How does a binder grip a surface where small side chains lie among a few larger greasy ones, with polar loops around the edge? That was the problem posed by this site on a CBM-cenC domain-containing protein from Bacillaceae. Our binder was a nanobody, numbered sequentially along its chain. All structures and effects on binding here came from prediction, and none from an experiment.

The target sequence was: MANINRVRNGGFEQSNPNATDSLAPFWIGTGTTEGDDDQLLGNINGDIDAGEFIAQALLPLQVGETYEFKAAITFSDDATSGTIDVSITGSPTRSFQAVNIISTDEYAFYSFTFVATEANAALAIANNSNGDIDIDVVSIKLA

The starting nanobody was: QVQLQESGGGLVQAGGSLRLSCAASGNRSILAVMGWYRQAPGKEREFVAAILNSGSTYYADSVKGRFTISRDNAKNTVYLQMNSLKPEDTAVYYCASLAGGYWGQGTQVTVSS

Predicted structure:
């Protein structure tokens, strides 16, 4: 069986950075998208400034199965404190420490596994750090 | 078919309060992320608040501390409690299922000075 990505528009390539709602489709929040030099793949990446968030309703999960969340993240300016928080309905929030995220022009992949407890889950990615991040290639797939 | 129906809009003096309601029907997957947007005359629609089926809530900076989004799952209804209203809050407020791209018809909120 194909291991489909449960994150819709995870690469942001369906988004229009010039639109008022630059996150659409599927993503919502106070973050934006941009189509300049900050993308990892394609022409478009997500942009979540300090205190901002993005979220979506995932494609259905199989309850009881183990999934891997994975995303490419870099800071667009240096951060000295705080976390990038990832929450999925029914799972504890998982945090990446801002001081451990690569800054300036290099993406790295950040990941964790979780066991799905809800078929209809929301994903939220919140920047609770003091720096601005770029994010791309967001996926949730069977581990 | 998903239907979203807003209510509770009206005219209120600055400093007052209103409570908006959004009655929703439809597939539970599209109700995982519910929210409110608003559009003032001559301006683009902007995000106001969201509530996820995890219970998490998020707010635009312009409304933090004044507005509260909540949800009654038994009634499939999402609420927006708007306190300390300002003339700048004047807009048509739209309820949305943010996963499925479904929007209500909107309810007018007018805050007089």
């Amino acid at each position: 069986m194909a291991n489909i990505n449960r994150v819709r528009n995870g690469g942001f390539e369906q988004s229009n950075p010039n639109a008022t709602d630059s996150l659409a489709p599927f993503w919502i929040g106070t973050g934006t998208t941009e189509g300049d030099d900050d993308q990892l793949l394609g022409n478009i990446n997500g942009d979540i400034d300090a205190g901002e968030f993005i979220a979506q309703a995932l494609l259905p999960l199989q309850v009881g199965e183990t999934y891997e969340f994975k995303a490419a993240i870099t800071f667009s300016d240096d951060a000295t404190s705080g976390t990038i928080d990832v929450s999925i309905t029914g799972s504890p929030t998982r945090s990446f420490q801002a001081v451990n995220i690569i800054s300036t022009d290099e993406y790295a992949f950040y990941s964790f596994t979780f066991v799905a407890t809800e078929a209809n889950a929301a994903l939220a990615i919140a920047n609770n750090s003091n720096g601005d991040i770029d994010i791309d290639v967001v996926s949730i797939k069977l581990a | 078919q998903v239907q979203l129906q807003e209510s509770g809009g009206g005219l209120v003096q600055a400093g007052g309060s209103l409570r908006l309601s959004c009655a929703a029907s439809g597939n539970r997957s599209i109700l995982a992320v519910m929210g409110w947007y608003r559009q003032a005359p001559g301006k683009e629609r902007e995000f106001v608040a969201a509530i996820l089926n995890s219970g998490s809530t998020y707010y635009a900076d312009s409304v933090k501390g004044r507005f509260t989004i909540s949800r009654d799952n038994a009634k499939n209804t999402v609420y927006l409690q708007m306190n300390s209203l300002k003339p700048e809050d004047t807009a048509v407020y739209y309820c949305a299922s943010l996963a499925g791209g479904y929007w209500g018809q909107g309810t007018q909120v007018t805050v007089s000075s």

At the outset, the binder's Val33 lay against target Ile28, Gln56 and Ala57, its Phe47 and Tyr58 flanked target Phe53, and its Asn53 supplied hydrogen bonds. Each step was compared with the parent, the best design up to that point.

We began in CDR2 with leucine in place of Tyr58, and the binder was predicted to be far looser. The tyrosine had rested on target Phe53 and Ala124, whereas the variant could not be placed with confidence. A branched side chain was probably a poor substitute for that broad ring.

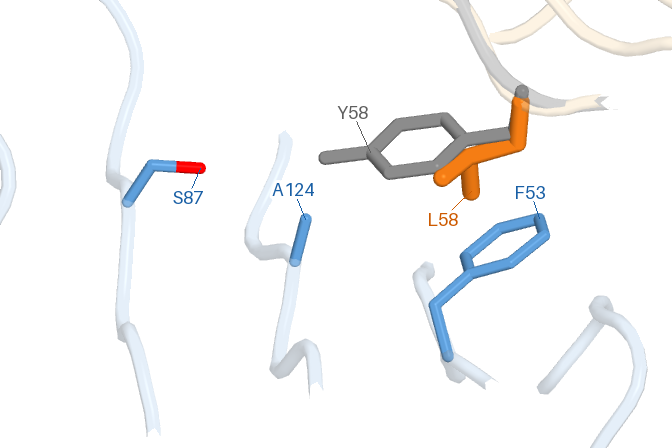
Leucine (orange) in place of Tyr58 (gray), laid onto the parent's pose, with target Phe53, Ser87 and Ala124 in blue. These views use one predicted model apiece and draw its polar contacts as dashes; the text goes by what most predictions agree on, which may be fewer bonds.

Isoleucine in place of Leu98, in CDR3, came out equivalent to the parent in predicted binding. Both isomers leaned on target Ile28, so moving the branch point seemed to matter little. We kept the parent.

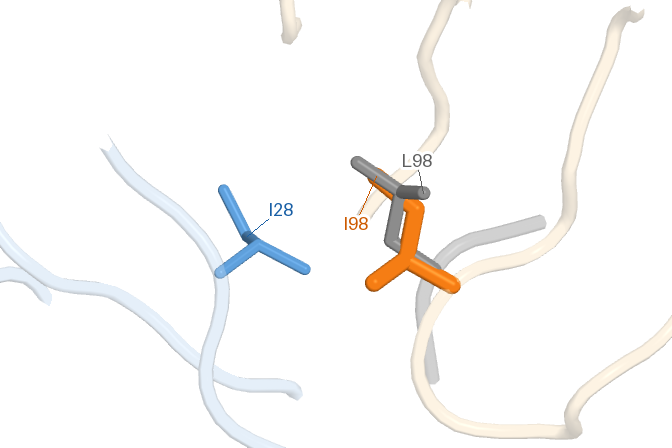
Isoleucine in place of Leu98, beside target Ile28.

Next door, glycine in place of Ala99 gave a computed affinity exceeding the parent's, and this became the new parent. The alanine had touched target Ala57, while glycine only grazed Asp21, Ala24, Phe26, Trp27 and Ile28. Binder Val33 picked up target Ala122, and binder Leu98 let go of Ile28. Perhaps a more flexible backbone let the binder settle differently.

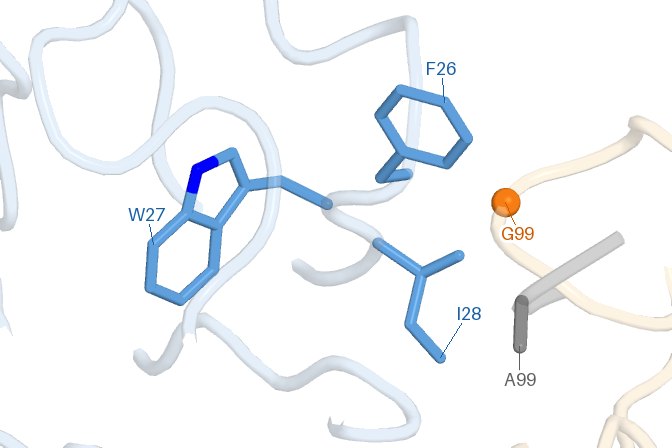
Glycine in place of Ala99 near target Phe26, Trp27 and Ile28, with the old binder laid onto the new pose.

With arginine in place of Asn53, in CDR2, affinity was expected to fall steeply. The asparagine had nestled against target Thr89 and hydrogen-bonded both to it and to the backbone of Asn120. The variant had no reliable pose, and I would infer that a long, charged side chain could not reproduce those short-range bonds.

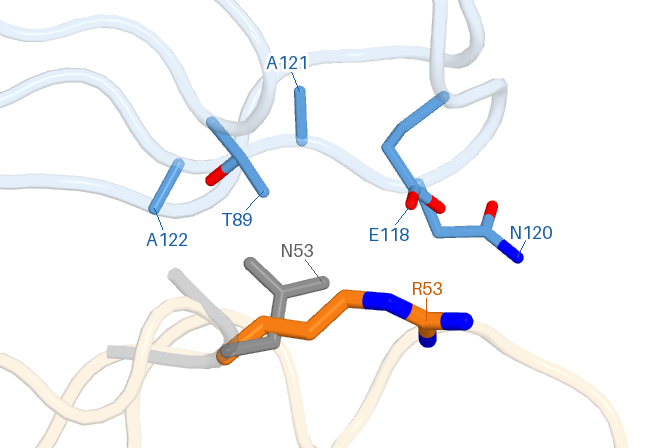
Arginine in place of Asn53, among target Thr89, Glu118 and Asn120.

Glycine in place of Leu98 made a binder predicted to be tighter, and it was carried forward. By then the leucine only brushed target Arg8, Phe26 and Ala57, and glycine was similarly distant from Phe26, Ile28, Gln56 and Ala57. The new contacts came elsewhere, binder Ser29 with target Pro60 and binder Phe47 with target Gly29. Shedding an underused side chain may have helped the rest sit closer.

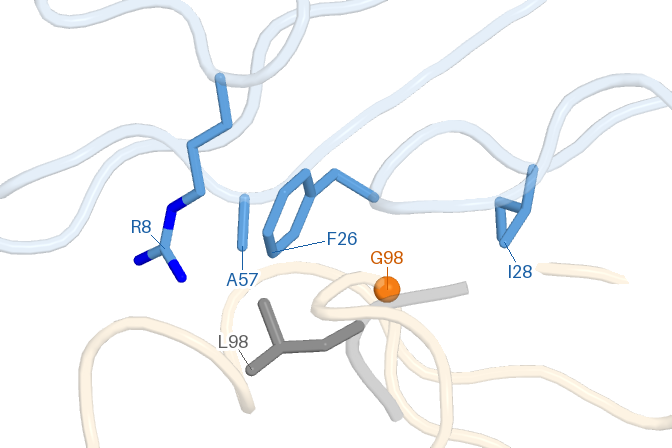
Glycine in place of Leu98, near target Arg8, Phe26, Ile28 and Ala57.

The next step combined tyrosine in place of Asn53 with histidine in place of Tyr58, and modelled binding was much weaker than the parent's. No trustworthy pose emerged. The pair disturbed both the hydrogen bonds to target Thr89 and Asn120 and the packing on Phe53 and Ala124, so we could not divide the blame.

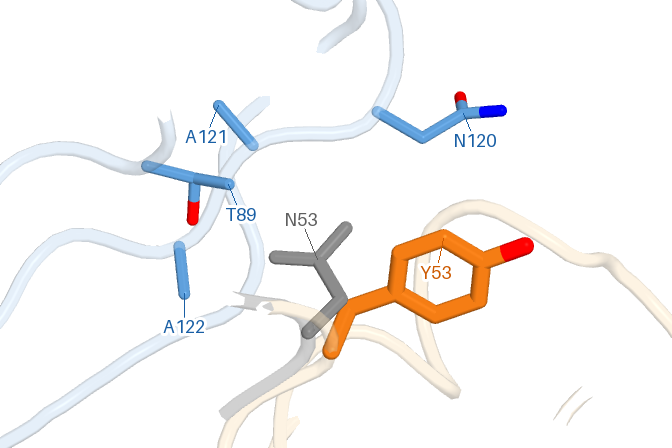
Tyrosine in place of Asn53, near target Thr89, Asn120, Ala121 and Ala122.

In CDR1, the predicted affinity with arginine in place of Ala32 trailed the parent's by a wide margin. The alanine's methyl group had been tucked against target Ala57, Ala121 and Ala122. The variant's position was uncertain, but such close quarters probably left no room for arginine.

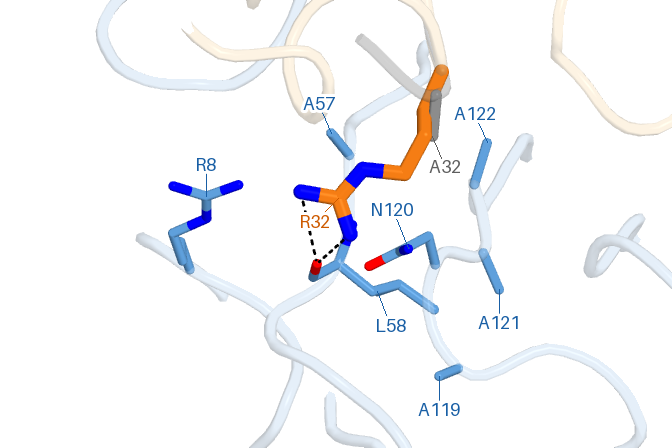
Arginine in place of Ala32, among target Ala57, Ala121 and Ala122.

With tryptophan in place of Gly99, affinity was expected to hold steady. Glycine had scarcely reached target Phe26. Tryptophan packed against Phe26, Ala57 and Leu59, made a main-chain hydrogen bond with Phe26, and bonded to the backbone of Ala57. So there was room for bulk here, though the contacts did not explain why it earned nothing. Glycine stayed.

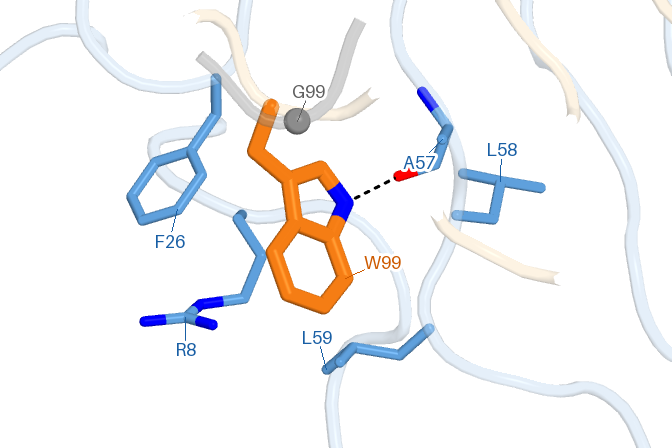
Tryptophan in place of Gly99, beside target Phe26, Ala57 and Leu59.

Asparagine in place of Arg28, in CDR1, left the binder on par with the parent in the prediction. Either residue merely skimmed target Asn120, which suggested that the charge contributed little. The mutation was not kept.

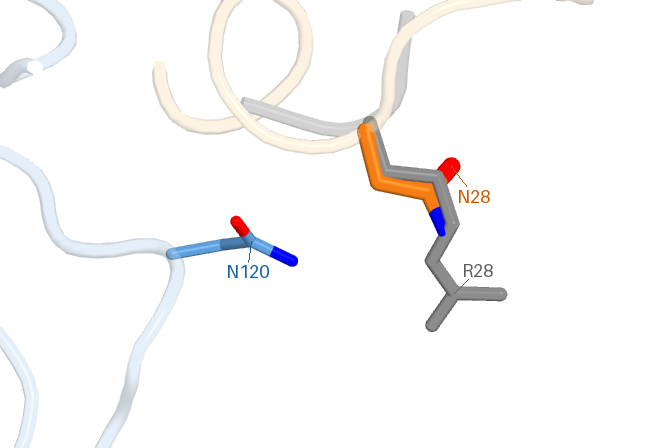
Asparagine in place of Arg28, near target Asn120.

Then came tryptophan in place of Ala32 together with histidine in place of Asn53, and computed binding was far weaker. The complex could not be modelled convincingly. Tryptophan may have crowded the three target alanines, or histidine may have missed the bonds to Thr89 and Asn120, and this step could not separate the two.

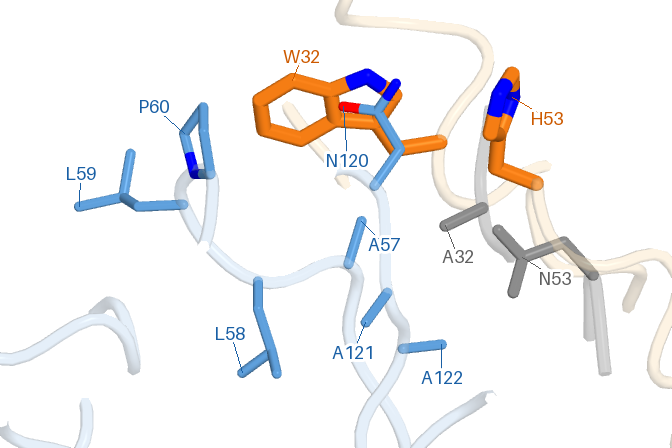
Tryptophan in place of Ala32 and histidine in place of Asn53, near target Ala57, Asn120, Ala121 and Ala122.

The predicted affinity with valine in place of Ile30 roughly equalled the parent's. Both of these CDR1 side chains made only glancing contact with target Arg8 and Ala57, so one carbon fewer apparently cost nothing. The parent stood.

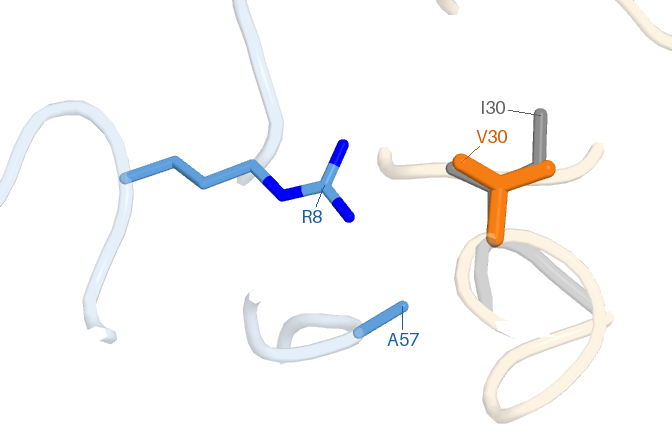
Valine in place of Ile30, near target Arg8 and Ala57.

With leucine in place of Val33, also in CDR1, affinity was expected to rise, and we had a new parent. Leucine kept target Ile28, Gln56 and Ala57, and traded Ala122 for Ala55. Binder Arg28 gained target Asn120 and binder Leu52 gained Ala124, while binder Ala32 lost Ala57 and Phe47 lost Gly29. The longer hydrophobic side chain plausibly filled the space over this strand better.

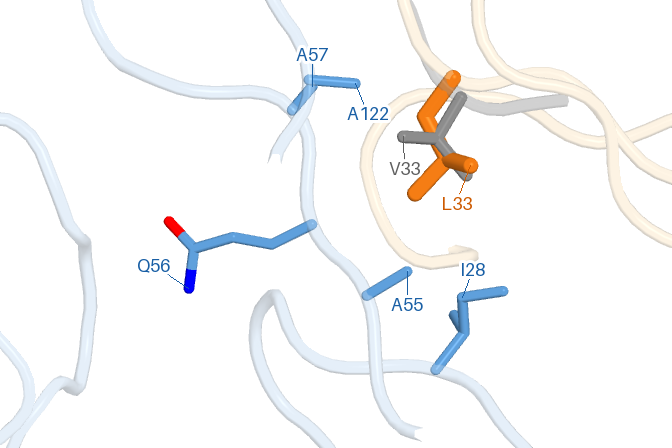
Leucine in place of Val33, against target Ile28, Ala55, Gln56 and Ala57.

Arginine in place of Ser54, in CDR2, gave a binder predicted to be much looser. Like serine, it lay against target Thr89, and it added a salt bridge to Glu118, while binder Arg28 lost its contact with Asn120. The contacts alone did not account for so large a drop, though an exposed salt bridge often barely repays the water it displaces.

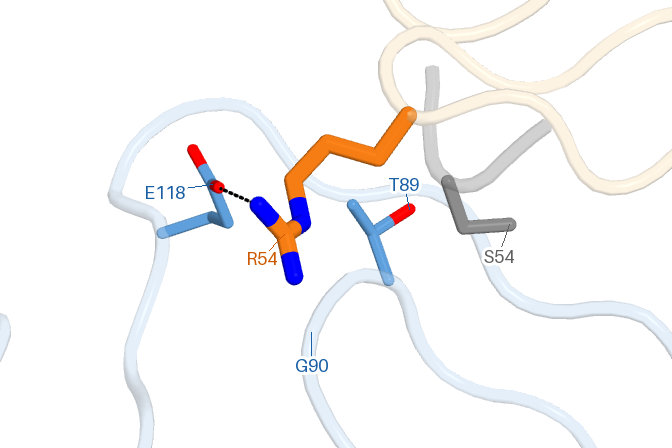
Arginine in place of Ser54, near target Thr89, Gly90 and Glu118.

Isoleucine in place of Ser56, paired with serine in place of Gly99, was stronger than the parent in modelled binding, and both were carried forward. In CDR2, Ser56 had made no lasting contact, and isoleucine lightly touched target Ser87 and Thr93. Where glycine had hovered near target Phe26, Trp27 and Ile28, Ser99 packed on Phe26 and hydrogen-bonded to the backbones of Phe26 and Ala57. Binder Tyr58 also reached target Ala126. Those bonds were a tempting explanation, but tryptophan had bonded to the same backbones without benefit, and neither mutation was tested alone.

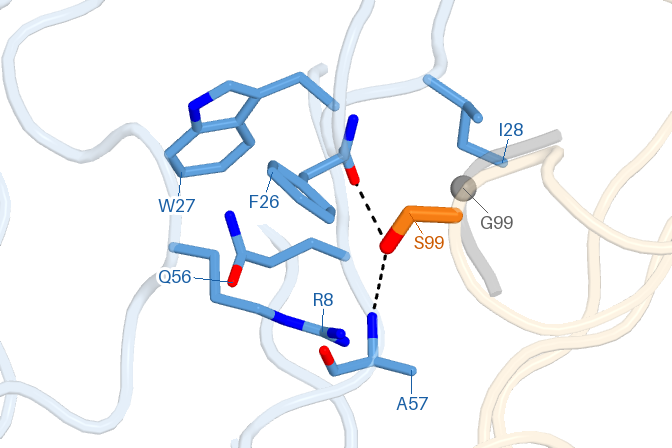
Serine in place of Gly99, beside target Phe26, Trp27, Ile28 and Ala57.

With serine in place of Ile56 and glutamate in place of Ser99, the computed affinity fell far short of the parent's. Position 56 lost touch with the target. Glutamate formed a salt bridge to target Arg8 but gave up the bonds to Phe26 and Ala57, and binder Arg28 and Ser29 lost their hold on target Asn120. The ion pair apparently could not offset these losses, although the two mutations' shares remained unknown.

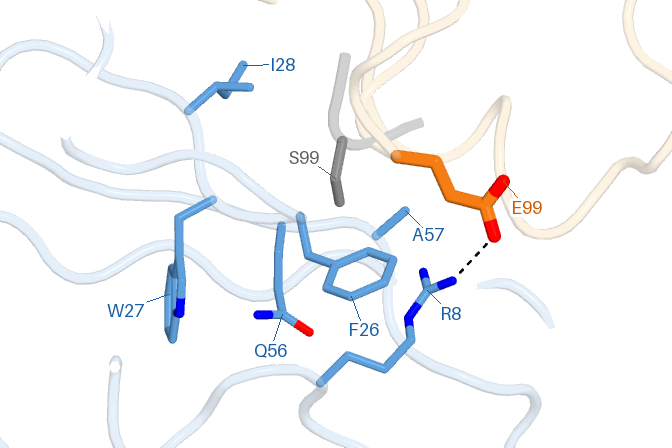
Glutamate in place of Ser99, near target Arg8, Phe26 and Ala57.

The best design therefore carried Leu33, Ile56, Gly98 and Ser99. It had a confidently modelled interface and was predicted to bind far better than the starting nanobody.

Its sequence was: QVQLQESGGGLVQAGGSLRLSCAASGNRSILALMGWYRQAPGKEREFVAAILNSGITYYADSVKGRFTISRDNAKNTVYLQMNSLKPEDTAVYYCASGSGGYWGQGTQVTVSS

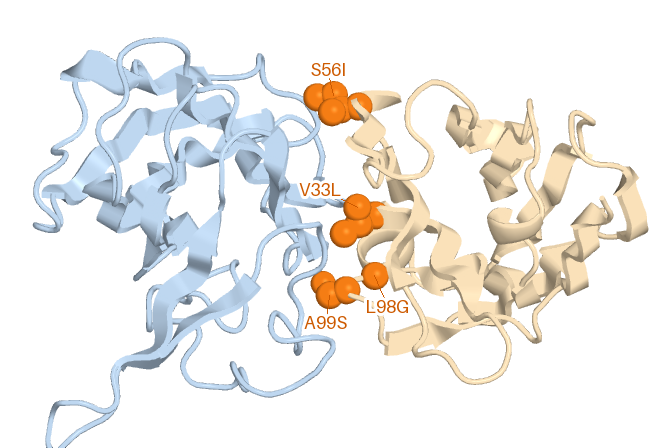
The final complex, with the target pale blue, the binder pale orange and the side chains that differ from the start as orange spheres.

So what did this target want? The predictions favored close packing with a few well-placed hydrogen bonds. On the binder, that meant a small residue at 32 against target Ala121 and Ala122, leucine at 33 over Ile28 and Ala55 through Ala57, and tyrosine at 58 on Phe53, supported by Phe47 and Leu52, which were never varied. Binder Asn53 and Ser29 bonded to target Asn120, with Asn53 and Ser54 also engaging Thr89. In CDR3 the predictions preferred glycine at 98 and, in company with Ile56, serine at 99 facing the backbones of target Phe26 and Ala57. Binder positions 28 and 30 each tolerated a substitution. What the predictions advised against was replacing Asn53 or Tyr58, crowding position 32, and reaching for target Glu118 or Arg8 with a long charged side chain, since both variants that formed those salt bridges were expected to bind much more weakly.